# An antibody Fv against a plant lectin domain

A phenylalanine on a target loop marked this site, offering a binder both an aromatic ring to pack against and a backbone to pair with. The target was the bulb-type lectin domain of EP1-like glycoprotein 2 from Arabidopsis thaliana.

Target sequence: EYDASYRFIESSNQSFFTSPFQLLFYNTTPSAYILALRVGLRRDESTMRWIWDANRNNPVGENATLSLGRNGNLVLAEADGRVKWQTNTANKGVTGFQILPNGNIVLHDKNGKFVWQSFD

Starting Fv: VH: QITLKESGPTLVKPTQTLTLTCSFSGFSLSSDDIGLGWIRQPPGKALEWLALIYYNDYSTHTTSLKTRLTISKDTSKNQVVLTMTNMDPVDTATYYCARFEQKKGTLSLGKIIWGQGTTVTVSS VL: ELVLTQPPSVSAAPGQKVTISCSGSSSNNIVLAVSWYQQLPGTAPKLLIYDNDERPSGIPDRFSGSKSGTSATLGITGLQTGDEADYYCGTYDPNFEQYVFGGGTELTVL

Residues were numbered sequentially along each chain, not by an antibody scheme. All structures were predicted, and each effect came from comparing computed interfaces, not from measurement.

At the start, heavy-chain CDR-H3 lay along target Gly112 to Phe114, while CDR-H1 and CDR-H2 gathered around target Pro101 and Asn102. Each variant was compared with the baseline, the best design up to that point.

## 1. Heavy-chain p.Thr106Tyr

In CDR-H3, Thr106 rested against target Lys113. With tyrosine in its place, the design ranked worse and was set aside. The model could not place this variant reliably, so its contacts were unknown. The large ring may have fitted poorly between neighbours that both bonded to the target backbone.

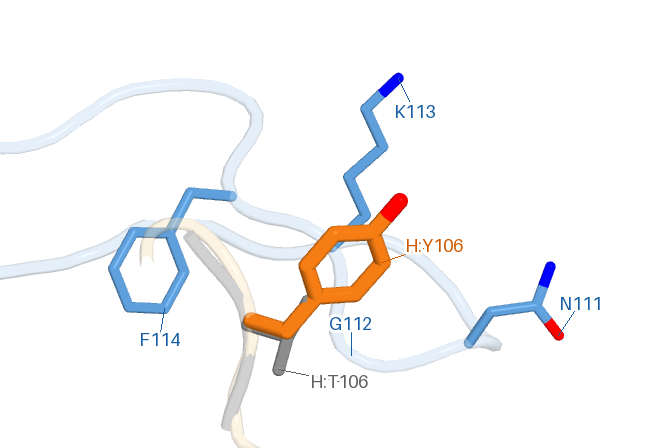
Heavy-chain p.Thr106Tyr near target Asn111 to Phe114, with the old side chain gray, the new one orange and target residues blue. These views use one predicted model apiece and draw its polar contacts as dashes; the discussion ignores those that don't recur across predictions.

## 2. Heavy-chain p.Gln102Glu

Gln102 of CDR-H3 only grazed target Leu100 and Phe114. Glutamate made the Fv less likely to bind, by the model, and the baseline stood. No trustworthy binding arrangement emerged. Since the two side chains were similar in shape, a negative charge beside hydrophobic residues was the plausible cost.

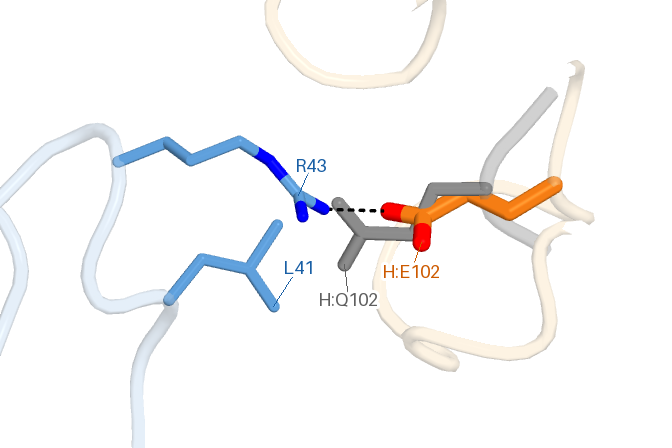
Heavy-chain p.Gln102Glu with target Leu41 and Arg43, the old binder superimposed on the new pose.

## 3. Heavy-chain p.Tyr54Met, p.Tyr55Thr and p.Leu107Ser

In CDR-H2, Tyr54 leaned on target Pro101 and Tyr55 brushed target Asn102. Leu107 of CDR-H3 nestled among target Leu100, His108, Gly112 and Phe114, sharing a backbone hydrogen bond with that glycine.

The combination ranked worse and was dropped. Its position on the target was uncertain. Each substitution removed side-chain bulk, which probably cost packing, but none could be blamed individually.

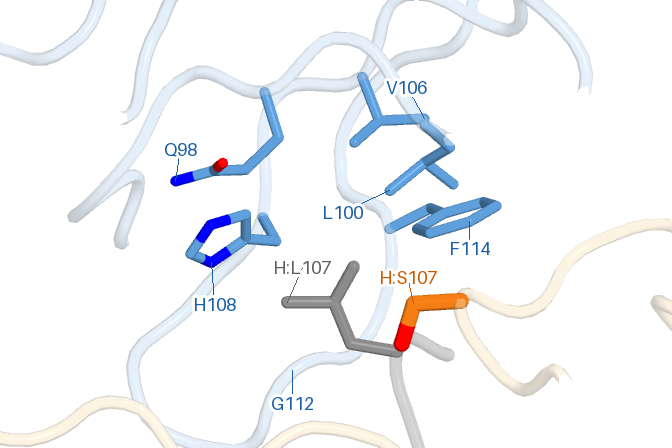
Heavy-chain p.Leu107Ser among target Gln98, Leu100, Val106, His108, Gly112 and Phe114.

## 4. Heavy-chain p.Asp32Gln and p.Gly105Ile, light-chain p.Leu32Ser

Heavy-chain Asp32, in CDR-H1, hydrogen-bonded to target Asn102, and heavy-chain Gly105 paired its backbone with that of target Phe114. Light-chain Leu32, in CDR-L1, skimmed target Asn111 and Gly112.

The model judged this variant less likely to bind, so it was discarded. It yielded no dependable complex. A branched residue replacing glycine might have disturbed the backbone pairing, although either accompanying substitution could also have been responsible.

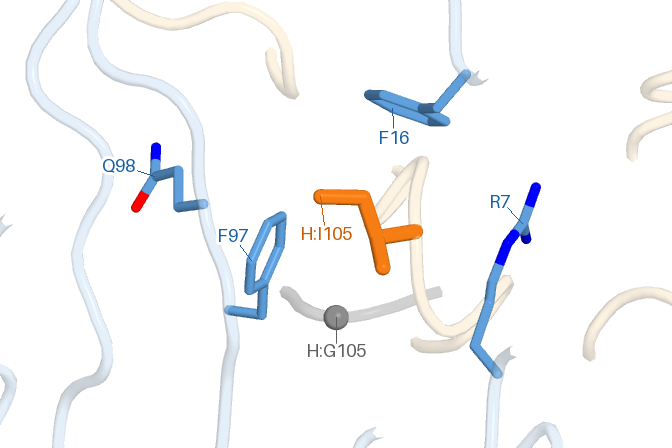
Heavy-chain p.Gly105Ile with target Arg7, Phe16, Phe97 and Gln98, the old binder superimposed on the new pose.

## 5. Heavy-chain p.Thr106Ser

This substitution removed a methyl group from the threonine lying against target Lys113. The result ranked worse, and threonine stayed. The prediction was too uncertain to assign contacts. With both a larger and a smaller hydroxyl-bearing residue disfavored, threonine's compact branched shape seemed to matter, perhaps by keeping the backbone extended.

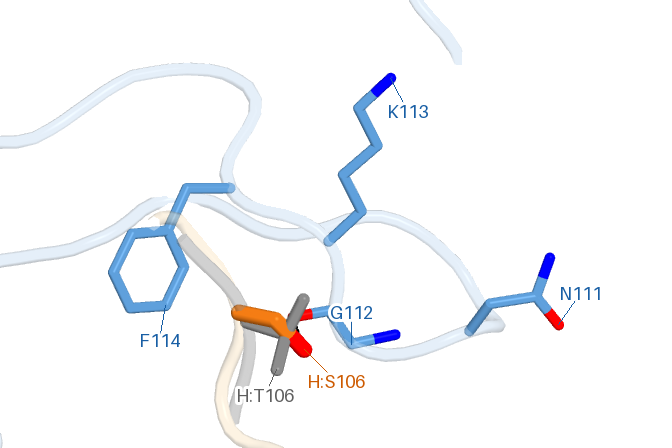
Heavy-chain p.Thr106Ser beside target Asn111, Gly112, Lys113 and Phe114.

## 6. Light-chain p.Ile30Glu

Ile30 of CDR-L1 made only glancing contact with target Lys110. The glutamate variant ranked far better and became the baseline.

Glu30 hydrogen-bonded to target Thr95 and lay against target Lys110, while light-chain Leu32 settled onto target Asn111. A longer, flexible side chain with an acidic tip probably suited a patch presenting a hydroxyl and a lysine. Charge attraction may have helped, though no salt bridge was modelled.

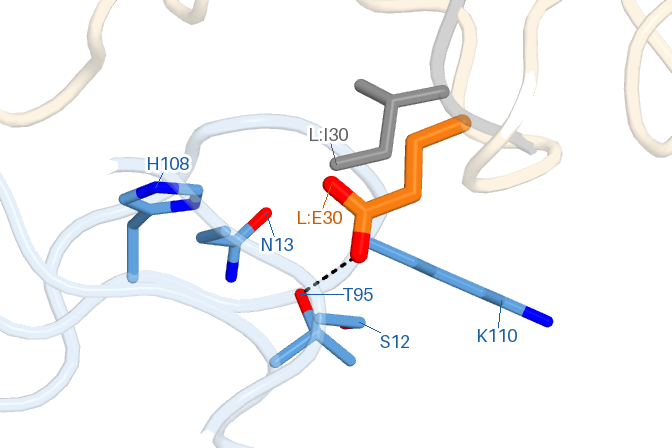
Light-chain p.Ile30Glu with target Ser12, Asn13, Thr95, His108 and Lys110.

## 7. Heavy-chain p.Leu109Ile

Leu109 sat in CDR-H3 without persistent target contact. Exchanging it for its isomer lowered the predicted likelihood of binding, and the baseline was unchanged.

Isoleucine did not engage the target either, and light-chain Leu32 lost its packing with target Asn111. Moving the side-chain branch may have shifted neighbouring loops indirectly.

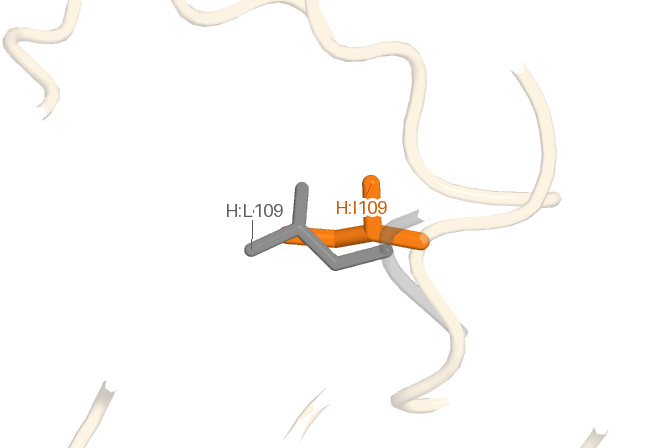
Heavy-chain p.Leu109Ile, with no target residue near enough to draw.

## 8. Heavy-chain p.Gly35Leu and p.Leu109Ile, light-chain p.Gln98Arg

These positions lay in CDR-H1, CDR-H3 and CDR-L3, respectively, and none touched the target consistently. Together the substitutions ranked better, and all three were carried forward.

The new residues also lacked lasting target contacts. Heavy-chain Asp32 lost its packing with target Asn102, as did heavy-chain Tyr58 with target Pro20, so the contacts did not explain the gain. A substitution that had hurt alone, p.Leu109Ile, could evidently belong to a favorable combination.

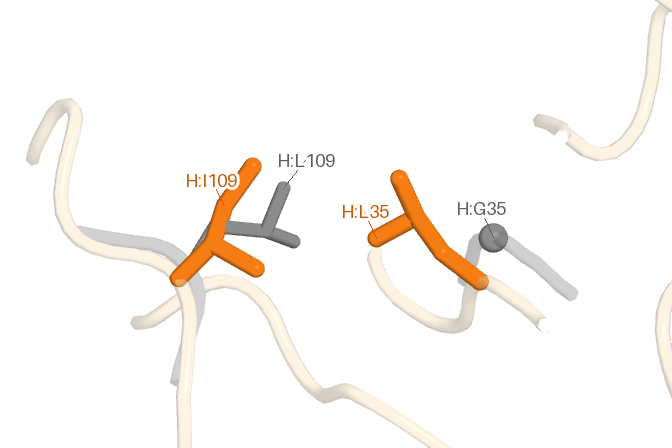
Heavy-chain p.Gly35Leu and p.Leu109Ile, with no target residue within drawing range.

## 9. Heavy-chain p.Leu107Thr

In this baseline, Leu107 fitted against target Gln98, Leu100, His108, Gly112 and Phe114. Threonine left the design far less likely to bind, by the model, and leucine was retained.

Thr107 kept the backbone bond to target Gly112 and still met His108 and Phe114, but lost the remaining packing. Light-chain Glu30 also slipped off target Lys110. New packing between heavy-chain Thr106 and target Gly112, and a hydrogen bond from light-chain Asn95 to target Gln98, did not compensate. Threonine was probably too short and polar to cover this largely hydrophobic patch, a reading consistent with the serine in variant 3.

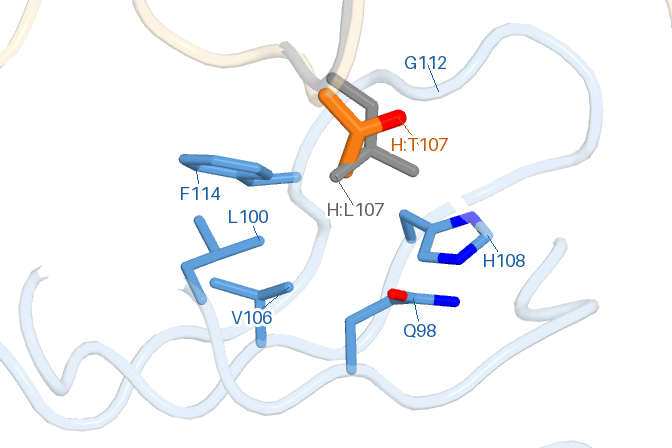
Heavy-chain p.Leu107Thr among target Gln98, Leu100, Val106, His108, Gly112 and Phe114.

## 10. Light-chain p.Glu30Val

Valine replaced the glutamate that bonded to target Thr95 and rested on target Lys110. This variant ranked far worse and was not kept.

Val30 held no stable contact. In the heavy chain, Asp32 and Tyr55 lost their contacts with target Asn102, and Asn56 lost its bond to the target Pro101 backbone, although Tyr58 regained target Pro20. Like the original isoleucine, valine apparently lacked the reach and polarity to anchor this edge, perhaps letting the whole Fv shift.

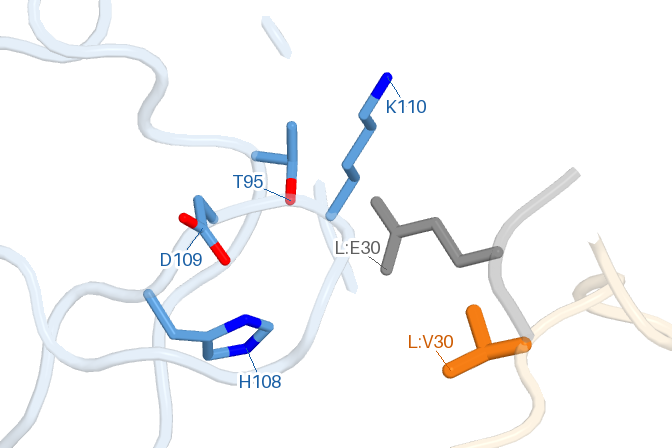
Light-chain p.Glu30Val with target Thr95, His108, Asp109 and Lys110.

## 11. Light-chain p.Glu30Phe

The same glutamate, partner to target Thr95 and Lys110, became an aromatic residue. By the model, binding was less likely, so glutamate remained.

Phe30 spread over target His108, Lys110, Asn111 and Gly112 but offered Thr95 no hydrogen bond, and light-chain Leu32 lost target Asn111. Heavy-chain Asp57 gained a salt bridge with target Arg43, and heavy-chain Tyr58 met target Pro20. The ring's reach may have made it less costly than valine, yet broader packing apparently could not replace the polar match.

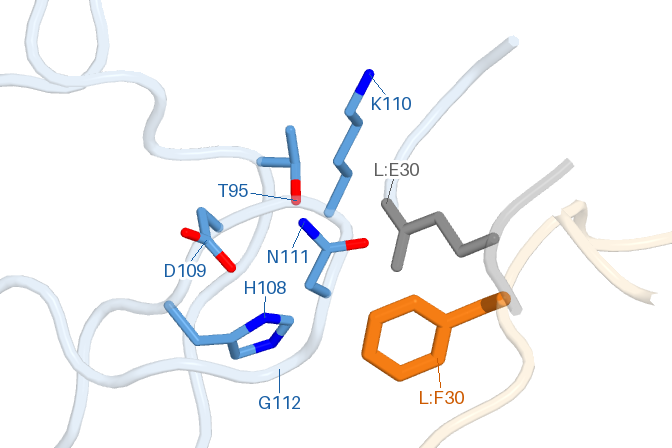
Light-chain p.Glu30Phe with target Thr95 and His108 to Gly112.

## 12. Heavy-chain p.Ile109Leu, light-chain p.Glu54Lys and p.Pro94Ile

Neither heavy-chain Ile109 nor light-chain Glu54, in CDR-L2, had a regular target partner. Light-chain Pro94, in CDR-L3, just reached target Gln98. The set ranked worse and was abandoned.

Light-chain Ile94 packed against target Gln98, while the other new residues stayed unengaged. Heavy-chain Asp32 recovered its packing with target Asn102, and light-chain Lys67 hydrogen-bonded to target Asn111. These gains left the decline unexplained, and no single substitution could be held responsible.

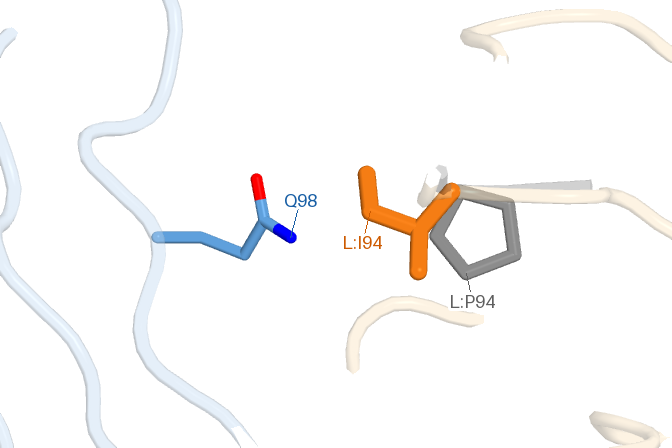
Light-chain p.Pro94Ile beside target Gln98.

## 13. Heavy-chain p.Tyr58Trp

Tyr58 of CDR-H2 now lay against target Thr18 and Pro101. Tryptophan ranked slightly better and entered the baseline.

Trp58 kept only the Pro101 contact, while heavy-chain Tyr54 gained packing with target Asn102. The broader aromatic face may have suited the proline ring, though so small a difference supported only a tentative explanation.

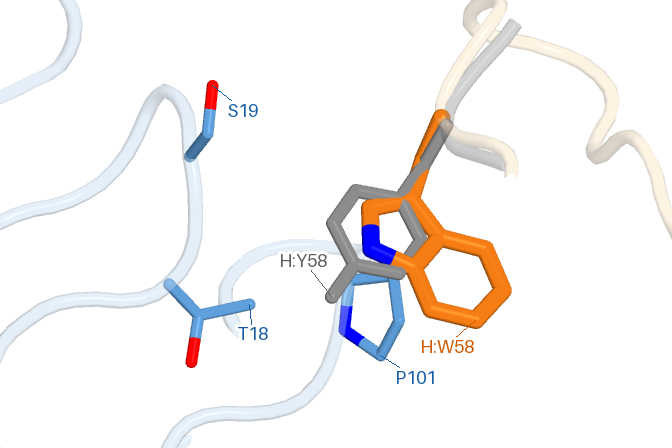
Heavy-chain p.Tyr58Trp with target Thr18, Ser19 and Pro101.

## 14. Heavy-chain p.Gly105Asp

Gly105 of CDR-H3 met target Phe114 through a hydrogen bond between their backbones. With aspartate the ranking was essentially unchanged, and the baseline kept glycine.

Asp105 preserved that bond and added another to target Gln117, but light-chain Glu30 lost its contacts with target Thr95 and Lys110. Gain and loss may have cancelled. Glycine was therefore not essential here, and any difficulty with isoleucine in variant 4 would have involved more than simply having a side chain.

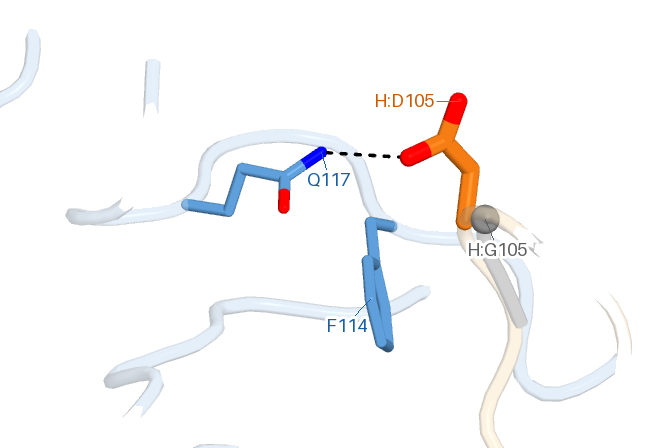
Heavy-chain p.Gly105Asp beside target Phe114 and Gln117.

## What the predictions favored

Variant 13 was the best overall, ranking far better than the start with a confidently predicted interface. It carried heavy-chain p.Gly35Leu, p.Tyr58Trp and p.Leu109Ile, and light-chain p.Ile30Glu and p.Gln98Arg.

Final Fv: VH: QITLKESGPTLVKPTQTLTLTCSFSGFSLSSDDILLGWIRQPPGKALEWLALIYYNDWSTHTTSLKTRLTISKDTSKNQVVLTMTNMDPVDTATYYCARFEQKKGTLSIGKIIWGQGTTVTVSS VL: ELVLTQPPSVSAAPGQKVTISCSGSSSNNEVLAVSWYQQLPGTAPKLLIYDNDERPSGIPDRFSGSKSGTSATLGITGLQTGDEADYYCGTYDPNFERYVFGGGTELTVL

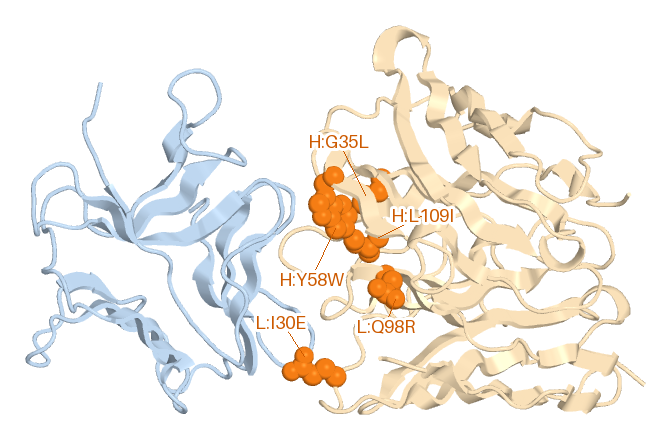
The final complex, with the target pale blue, the binder pale orange and side chains differing from the start as orange spheres.

The predictions favored a CDR-H3 that paired its backbone with target Gly112 and Phe114. Within it, heavy-chain 107 called for a leucine-sized hydrophobic residue reaching target Leu100, position 106 for threonine, and position 102 for neutral glutamine over glutamate. Position 105 accepted glycine or aspartate.

On one flank, the model preferred glutamate at light-chain 30, facing target Thr95 and Lys110. On the other, the best design surrounded target Pro101 and Asn102 with aromatic residues at heavy-chain 54, 55 and 58 and hydrogen-bonding residues at heavy-chain 32 and 56.

The clearest things to avoid were a small polar residue at heavy-chain 107 and a branched hydrophobic one at light-chain 30. Extra contacts elsewhere made up for neither.